The surface covered by this binder is a mostly helical face of an RNA polymerase sigma subunit from Cytophagia, where aromatic and aliphatic side chains lie among arginines. The binder is an 85-residue miniprotein that meets this face with three helices and adjoining loops. All structures and outcomes described here are computed, and none comes from an experiment.

Target sequence, which may be a single domain of the subunit: MTDEQAMQAVSEGDLDKAAILYERYKKSLLNFFLYRQSSRDIARDLTQQVFLRLLRYRHTFREGAVFRTWIYELARNIYNDHLKTLRHHTNEFPDILLEEDESEAYHQRLHQALELLPDSYREVLLLSRFQNMSYEEIGQVLGLSVANVKVRAFRGLQKLRELYFQIND

Starting binder sequence: GLSERERRSIKIIFDAELAMKNKDFLKAVDPDDENDEVTPEEAGDASLDDDREYKRYLRENKDELLAIANDPEIRRAADEFLALR

Here is the predicted structure of the unmutated complex.
């Protein structure tokens, strides 16, 4: 059963098919929110809200639409709404970064470099690398041309690598 | 600081993204054809200069990027490095 078939069934009233989509997407959605500096508890809550909105707005999923871009559009909208409610934005590091041994130093440096990256580059790289989206899908989610997505990915990777090596000092 | 081996490994991991997302272009591009010009229609809302530099990077690094794209071990390593658990 494809994601589109499952979502079509949900939109037609077979709400149990949403569980299939939850199991397929829960880890990647959790990572989507974690990489946007949400705490683990907040990331779990926002992931749950994605599926509540999937159910509430199930009729907005049109035949022929791509489910993956649609669900990440929901996730992005939920994250943006969450930002509007924040009075103080904090950079929380997951507890695992503070409690892991030296073998995790590269991942901590990657997180620090991502925090220093301009938002427009970071957003493209997060979608491309951690959600494994095509540049066409990213363009749909962000409202950008494919050419602009490609350039942002290229510039973002160059800058991320530079920042990664600079943090070494 | 990072060793030269570590710096090369990190570069390969970051280039894996470009390699995976541009495999068809990389297969088709002629590394000896230095015409990297981009029309405004091709660039869309991107800078023409940035799009030109992007195409030049892919052309000049074609063999290395294709080697990365065709190596499943590098793809798995890049996914694990960037996926954070």
């Amino acid at each position: 059963m494809t994601d589109e078939q499952a979502m079509q069934a949900v939109s037609e009233g077979d709400l149990d098919k949403a569980a299939i989509l939850y199991e397929r997407y829960k880890k990647s959605l959790l990572n989507f929110f974690l990489y946007r500096q949400s705490s683990r508890d907040i990331a779990r809550d926002l992931t749950q809200q994605v599926f509540l909105r999937l159910l509430r707005y199930r009729h907005t999923f049109r035949e022929g639409a791509v489910f993956r871009t649609w669900i990440y559009e929901l996730a992005r909208n939920i994250y943006n709404d969450h930002l509007k409610t924040l009075r103080h934005h904090t950079n929380e590091f997951p507890d695992i970064l503070l409690e892991e041994d030296e073998s995790e130093a590269y991942h901590q440096r990657l997180h620090q470099a991502l925090e220093l990256l301009p938002d427009s580059y970071r957003e493209v790289l997060l979608l491309s690398r951690f959600q494994n989206m095509s540049y066409e899908e990213i363009g749909q989610v962000l409202g950008l041309s494919v050419a602009n997505v490609k350039v942002r990915a290229f510039r973002g990777l160059q800058k991320l690598r530079e920042l990664y090596f600079q943090i070494n000092d | 600081g990072l060793s030269e081996r570590e710096r090369r490994s990190i570069k390969i991991i970051f280039d894996a993204e470009l390699a995976m997302k541009n495999k068809d272009f990389l297969k088709a591009v002629d590394p000896d054809d230095e015409n990297d010009e981009v029309t405004p229609e091709e660039a869309g809302d991107a800078s023409l200069d940035d799009d030109r530099e992007y195409k030049r990077y892919l052309r000049e690094n074609k063999d290395e990027l294709l080697a990365i794209a065709n190596d499943p071990e590098i793809r798995r390593a890049a996914d694990e490095f960037l996926a954070l658990r």

Predicted affinity for the target after the swap Tyr54→Gln is reduced. In the starting design, this tyrosine on the binder's second helix rests against the target's Lys150 and Phe154. The glutamine cannot be placed reliably, so its contacts are unknown, but losing a broad ring beside Phe154 is a plausible cost. Tyr54 stays.

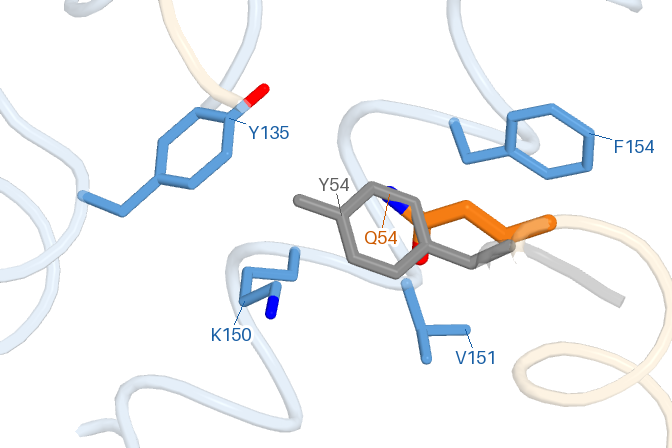
Tyr54→Gln is shown with the old side chain in gray, the new one in orange, and target residues Tyr135, Lys150, Val151 and Phe154 in blue. The close-ups each come from a single predicted structure, whose polar contacts are dashed; the discussion ignores those that don't recur across predictions.

If Asp51→Leu is made in the starting design, predicted binding goes up sharply. Both side chains reach from the second helix to the target's Val151, and elsewhere the binder's Glu17 gains contact with target Arg129. A carboxylate pressed against valine gives up water without finding a polar partner, so the gain probably comes from pairing like with like at a nonpolar spot. This variant becomes the best design so far.

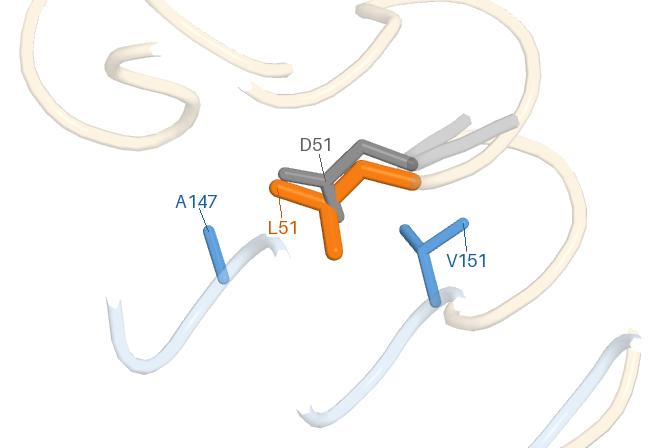
Asp51→Leu is shown with target residues Ala147 and Val151.

In the variant combining Arg7→His and Lys11→Arg, binding is expected to stay about level with the best design so far. Both positions lie on the first helix. Histidine keeps the contact that Arg7 makes with target Phe165. Lys11 lies against the like-charged target Arg161, whereas Arg11 finds no lasting partner. Nearby, the binder's Phe14 trades target Leu110 and Tyr164 for Leu157. The effects may be small or may cancel, and neither swap is kept.

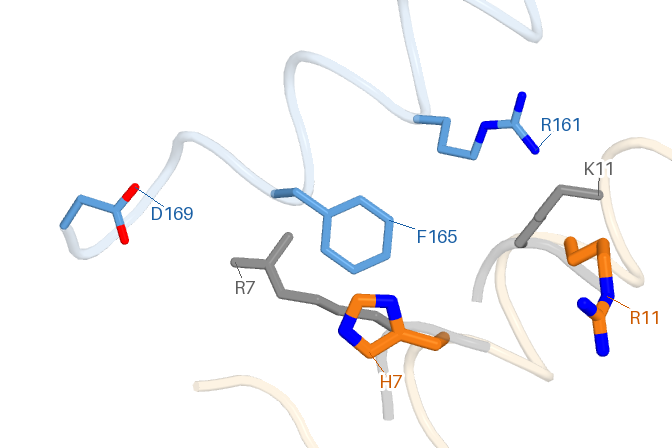
Arg7→His and Lys11→Arg are shown with target residues Arg161, Phe165 and Asp169.

The Lys11→Asn swap is roughly neutral for predicted affinity. It removes the positive charge beside target Arg161, and the asparagine leans on target Phe165 instead. At the binder's far end, Ala83 loses a backbone hydrogen bond to target Tyr35, and Leu84 loses contact with target Leu110. Relieving the repulsion seems insufficient in this variant, which is set aside.

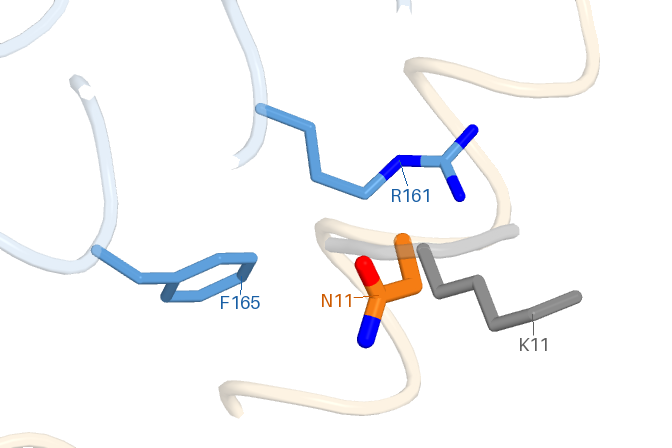
Lys11→Asn is shown with target residues Arg161 and Phe165.

With Glu53→Ser in place, the binder is predicted to roughly match the best design so far. The glutamate, on the second helix, touches target Phe154 and forms a salt bridge with target Arg155, while serine offers only a hydrogen bond to that arginine. This may suffice because the binder's Asp50 also pairs with Arg155. Glu53 is retained.

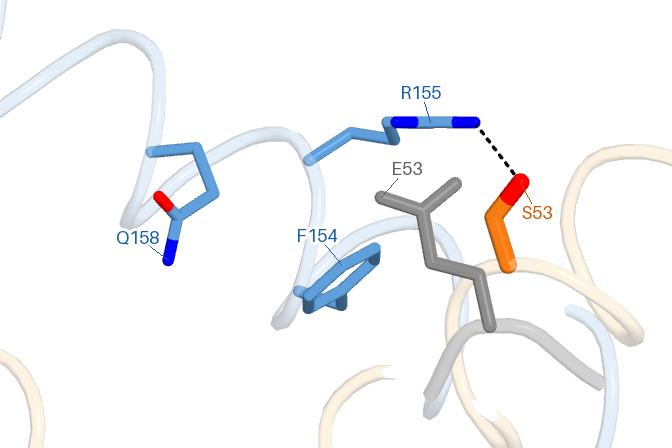
Glu53→Ser is shown with target residues Phe154, Arg155 and Gln158.

Computed affinity after the paired swaps Lys11→Asp and Leu82→Phe is improved. Aspartate turns the like-charge encounter with target Arg161 into a salt bridge and also touches target Phe165. On the third helix, phenylalanine lies against target Leu110 and Arg129 as leucine does, but with a broader face, and the backbone of binder Ala78 gains a hydrogen bond to Arg129. Some contacts are lost, including that of binder Phe14 with Leu110. Charge pairing, fuller packing or both could explain the gain, and the two swaps are carried forward together.

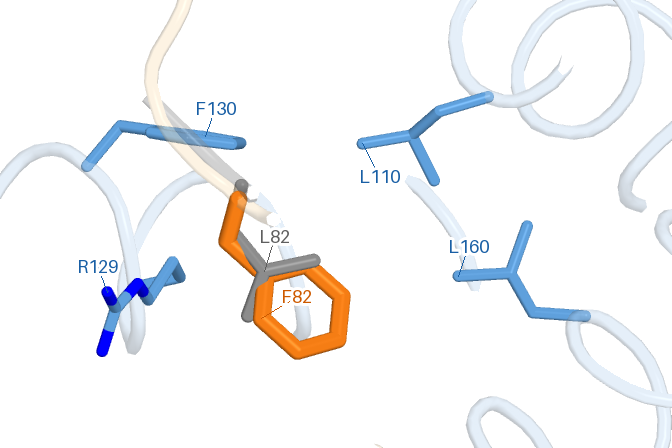
Leu82→Phe is shown with target residues Leu110, Arg129, Phe130 and Leu160.

If Arg7→Ile and Phe14→Gln are made together on the first helix, modelled binding goes down. Isoleucine preserves the contact with target Phe165. Phe14 sits among the target's Leu157, Leu160, Arg161 and Tyr164, of which glutamine reaches only Leu157 and Arg161. A polar amide in this largely nonpolar site is the likelier cause, although neither swap is tested alone. Both are dropped.

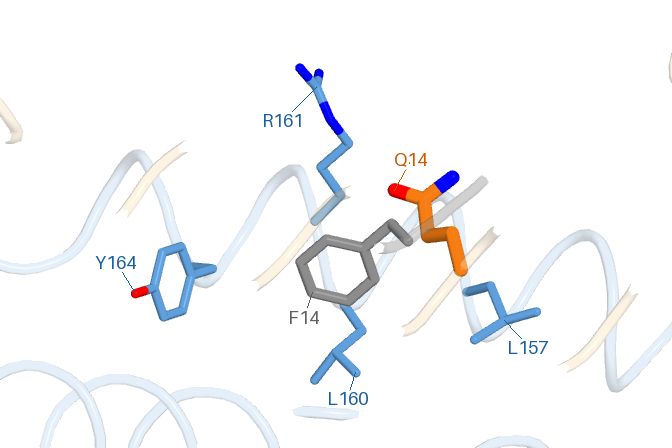
Phe14→Gln is shown with target residues Leu157, Leu160, Arg161 and Tyr164.

For the Phe81→Val variant, binding is expected to decrease relative to the best design so far. The phenylalanine extends from the third helix to the target's Tyr106, Leu110 and Tyr164, whereas valine only grazes Tyr106, His107 and Leu110. Valine is hydrophobic too, but apparently too short to fill the space. The binder's Asp45 also loses some hydrogen bonding to target Ser145 and Asn148. Phe81 stays.

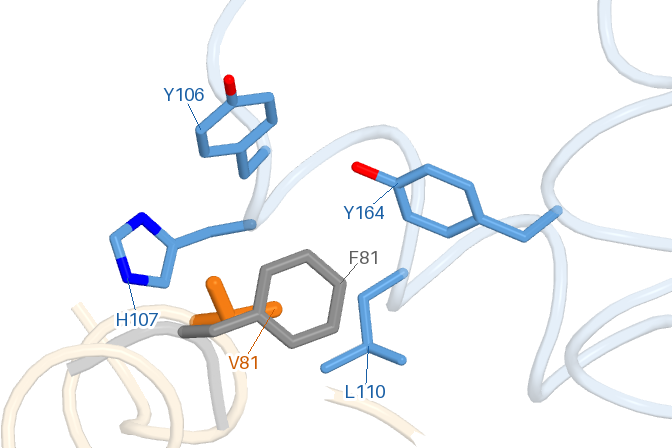
Phe81→Val is shown with target residues Tyr106, His107, Leu110 and Tyr164.

The combination of Asp45→Leu and Phe81→Trp reduces predicted affinity. Asp45, in a binder loop, makes a network of hydrogen bonds with target Ser145 and Asn148, and leucine replaces it with a glancing contact on Asn148. Tryptophan keeps the partners of Phe81 and adds target His107, but the backbones of binder Ala78 and Glu80 lose their hydrogen bonds to target Arg129 and His107, respectively. The cost could lie in the lost polar network, the bulkier ring or both, and neither swap is kept.

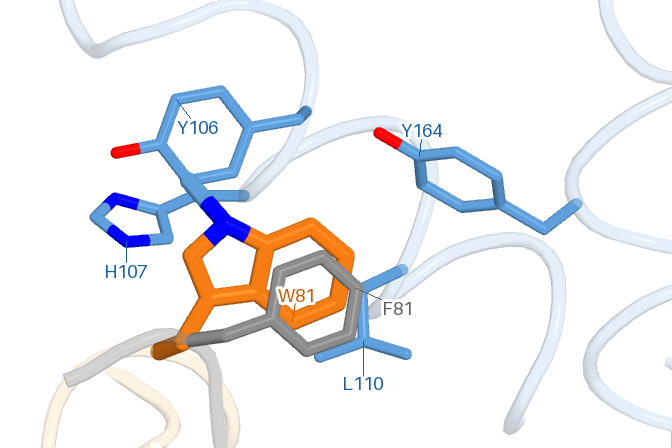
Phe81→Trp is shown with target residues Tyr106, His107, Leu110 and Tyr164.

With Asn22→Val in place, modelled binding is about equal to that of the best design so far. Either side chain at this first-helix position only brushes target Tyr135, so a nonpolar group probably has little to bury. The binder's Leu18 loses contact with target Phe154 and Leu157, and the contacts do not explain why this carries no clear penalty. Asn22 remains.

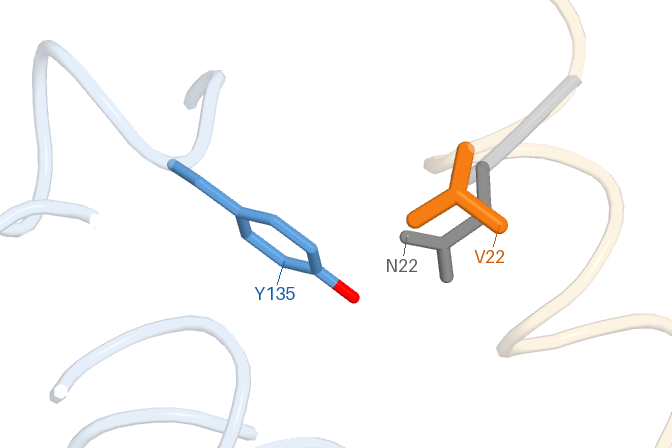
Asn22→Val is shown with target residue Tyr135.

Predicted affinity after Ala83→Leu is essentially unchanged. The alanine, in the binder's C-terminal tail, lies at the fringe of target His107 and Phe130. Leucine forms a hydrogen bond to His107, but through its backbone, which suggests that the larger side chain adds little. The swap is not adopted.

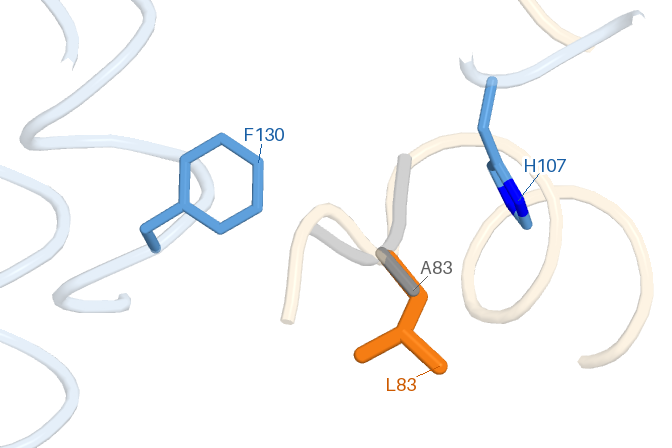
Ala83→Leu is shown with target residues His107 and Phe130.

If Glu80→Arg is made on the third helix, computed binding stays about where it is. Old and new residues alike engage target His107 through a backbone hydrogen bond. Neither side chain has a partner on the target, which is presumably why even a charge reversal is tolerated. Glu80 is retained.

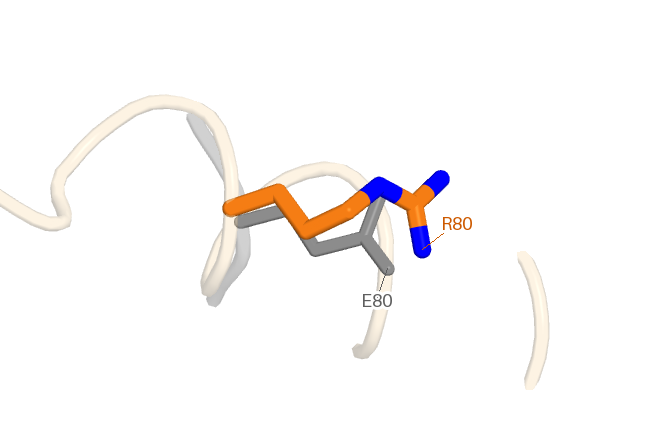
Glu80→Arg is shown, with no target residue near enough to be drawn.

For the Asp79→Glu variant, binding is expected to remain close to that of the best design so far. The longer side chain, also on the third helix, gives up the salt bridge with target Arg129, while the backbone hydrogen bond to that residue persists. The bridge may be worth little, as is common for ion pairs that compete with water. Asp79 stays.

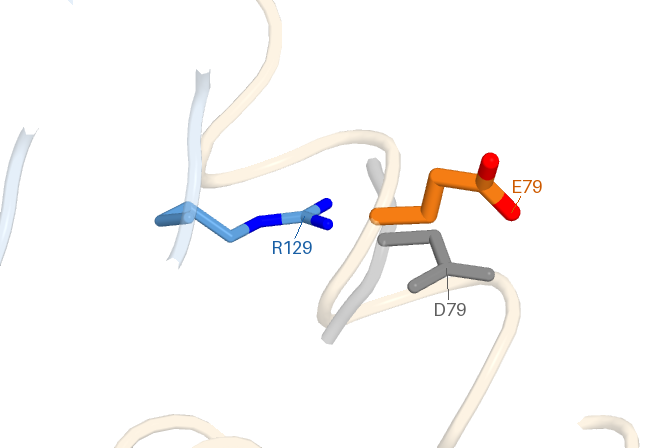
Asp79→Glu is shown with target residue Arg129.

The Leu18→Phe swap enhances predicted affinity. Both residues project from the first helix onto target Phe154 and Leu157, and the aromatic ring plausibly covers this nonpolar patch more fully. Further along the helix, binder Asn22 and Phe25 now settle against target Tyr135, and binder Lys21 exchanges a hydrogen bond to target Ser128 for one to Asn132. Part of the benefit may therefore come from how the neighbouring helix turns sit. Phe18 is carried forward.

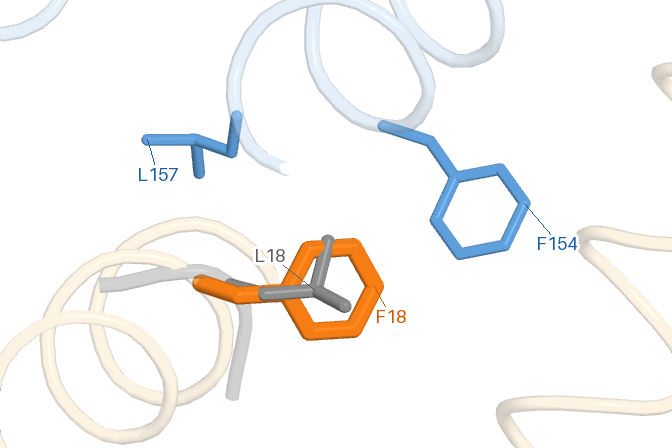
Leu18→Phe is shown with target residues Phe154 and Leu157.

With Glu6→Asp in place, the binder is predicted to underperform the best design so far. The glutamate, early in the first helix, lies along target Tyr106 and forms a hydrogen bond with it. Aspartate has the same charge but is one methylene shorter and scarcely reaches the tyrosine, so length appears to matter here. Glu6 is kept.

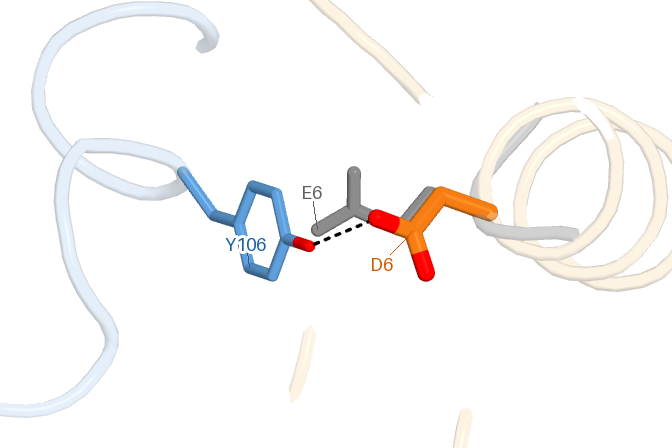
Glu6→Asp is shown with target residue Tyr106.

The best design overall carries Lys11→Asp, Leu18→Phe, Asp51→Leu and Leu82→Phe. It is predicted to bind far better than the starting design, and its interface is modelled with confidence.

Final binder sequence: GLSERERRSIDIIFDAEFAMKNKDFLKAVDPDDENDEVTPEEAGDASLDDLREYKRYLRENKDELLAIANDPEIRRAADEFFALR

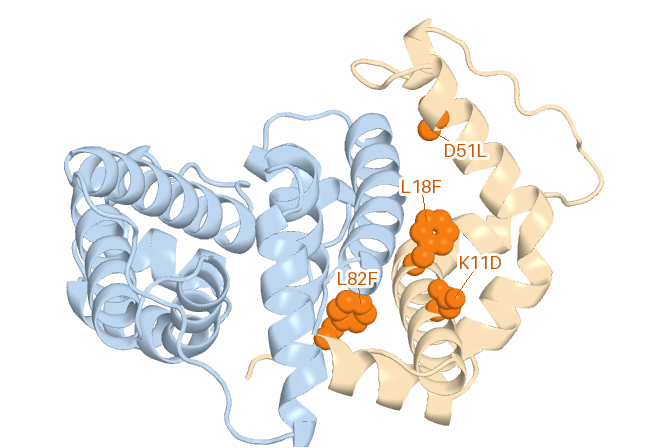
The final complex is shown with the target in pale blue, the binder in pale orange, and the side chains that differ from the start as orange spheres.

The predictions favor a binder that covers this target's nonpolar patches with hydrophobic side chains of adequate size. The clearest evidence comes from single swaps, which support leucine at binder position 51 against target Val151, phenylalanine at 18 against Phe154 and Leu157, tyrosine at 54 against Lys150 and Phe154, and phenylalanine at 81 against Tyr106, Leu110 and Tyr164. Phenylalanines at 14 and 82 fit the same pattern, although their support comes only from paired swaps.

Around this core, the predictions favor polar groups that reach their partners: glutamate at binder position 6 for target Tyr106 and, less certainly, aspartate at 45 for Ser145 and Asn148 and aspartate at 11 for Arg161. The swaps tried at binder positions 22, 53, 79, 80 and 83 make little predicted difference, even where a salt bridge is lost. The features to avoid are a carboxylate against target Val151, small or polar replacements for the interface rings, and a side chain too short to reach target Tyr106.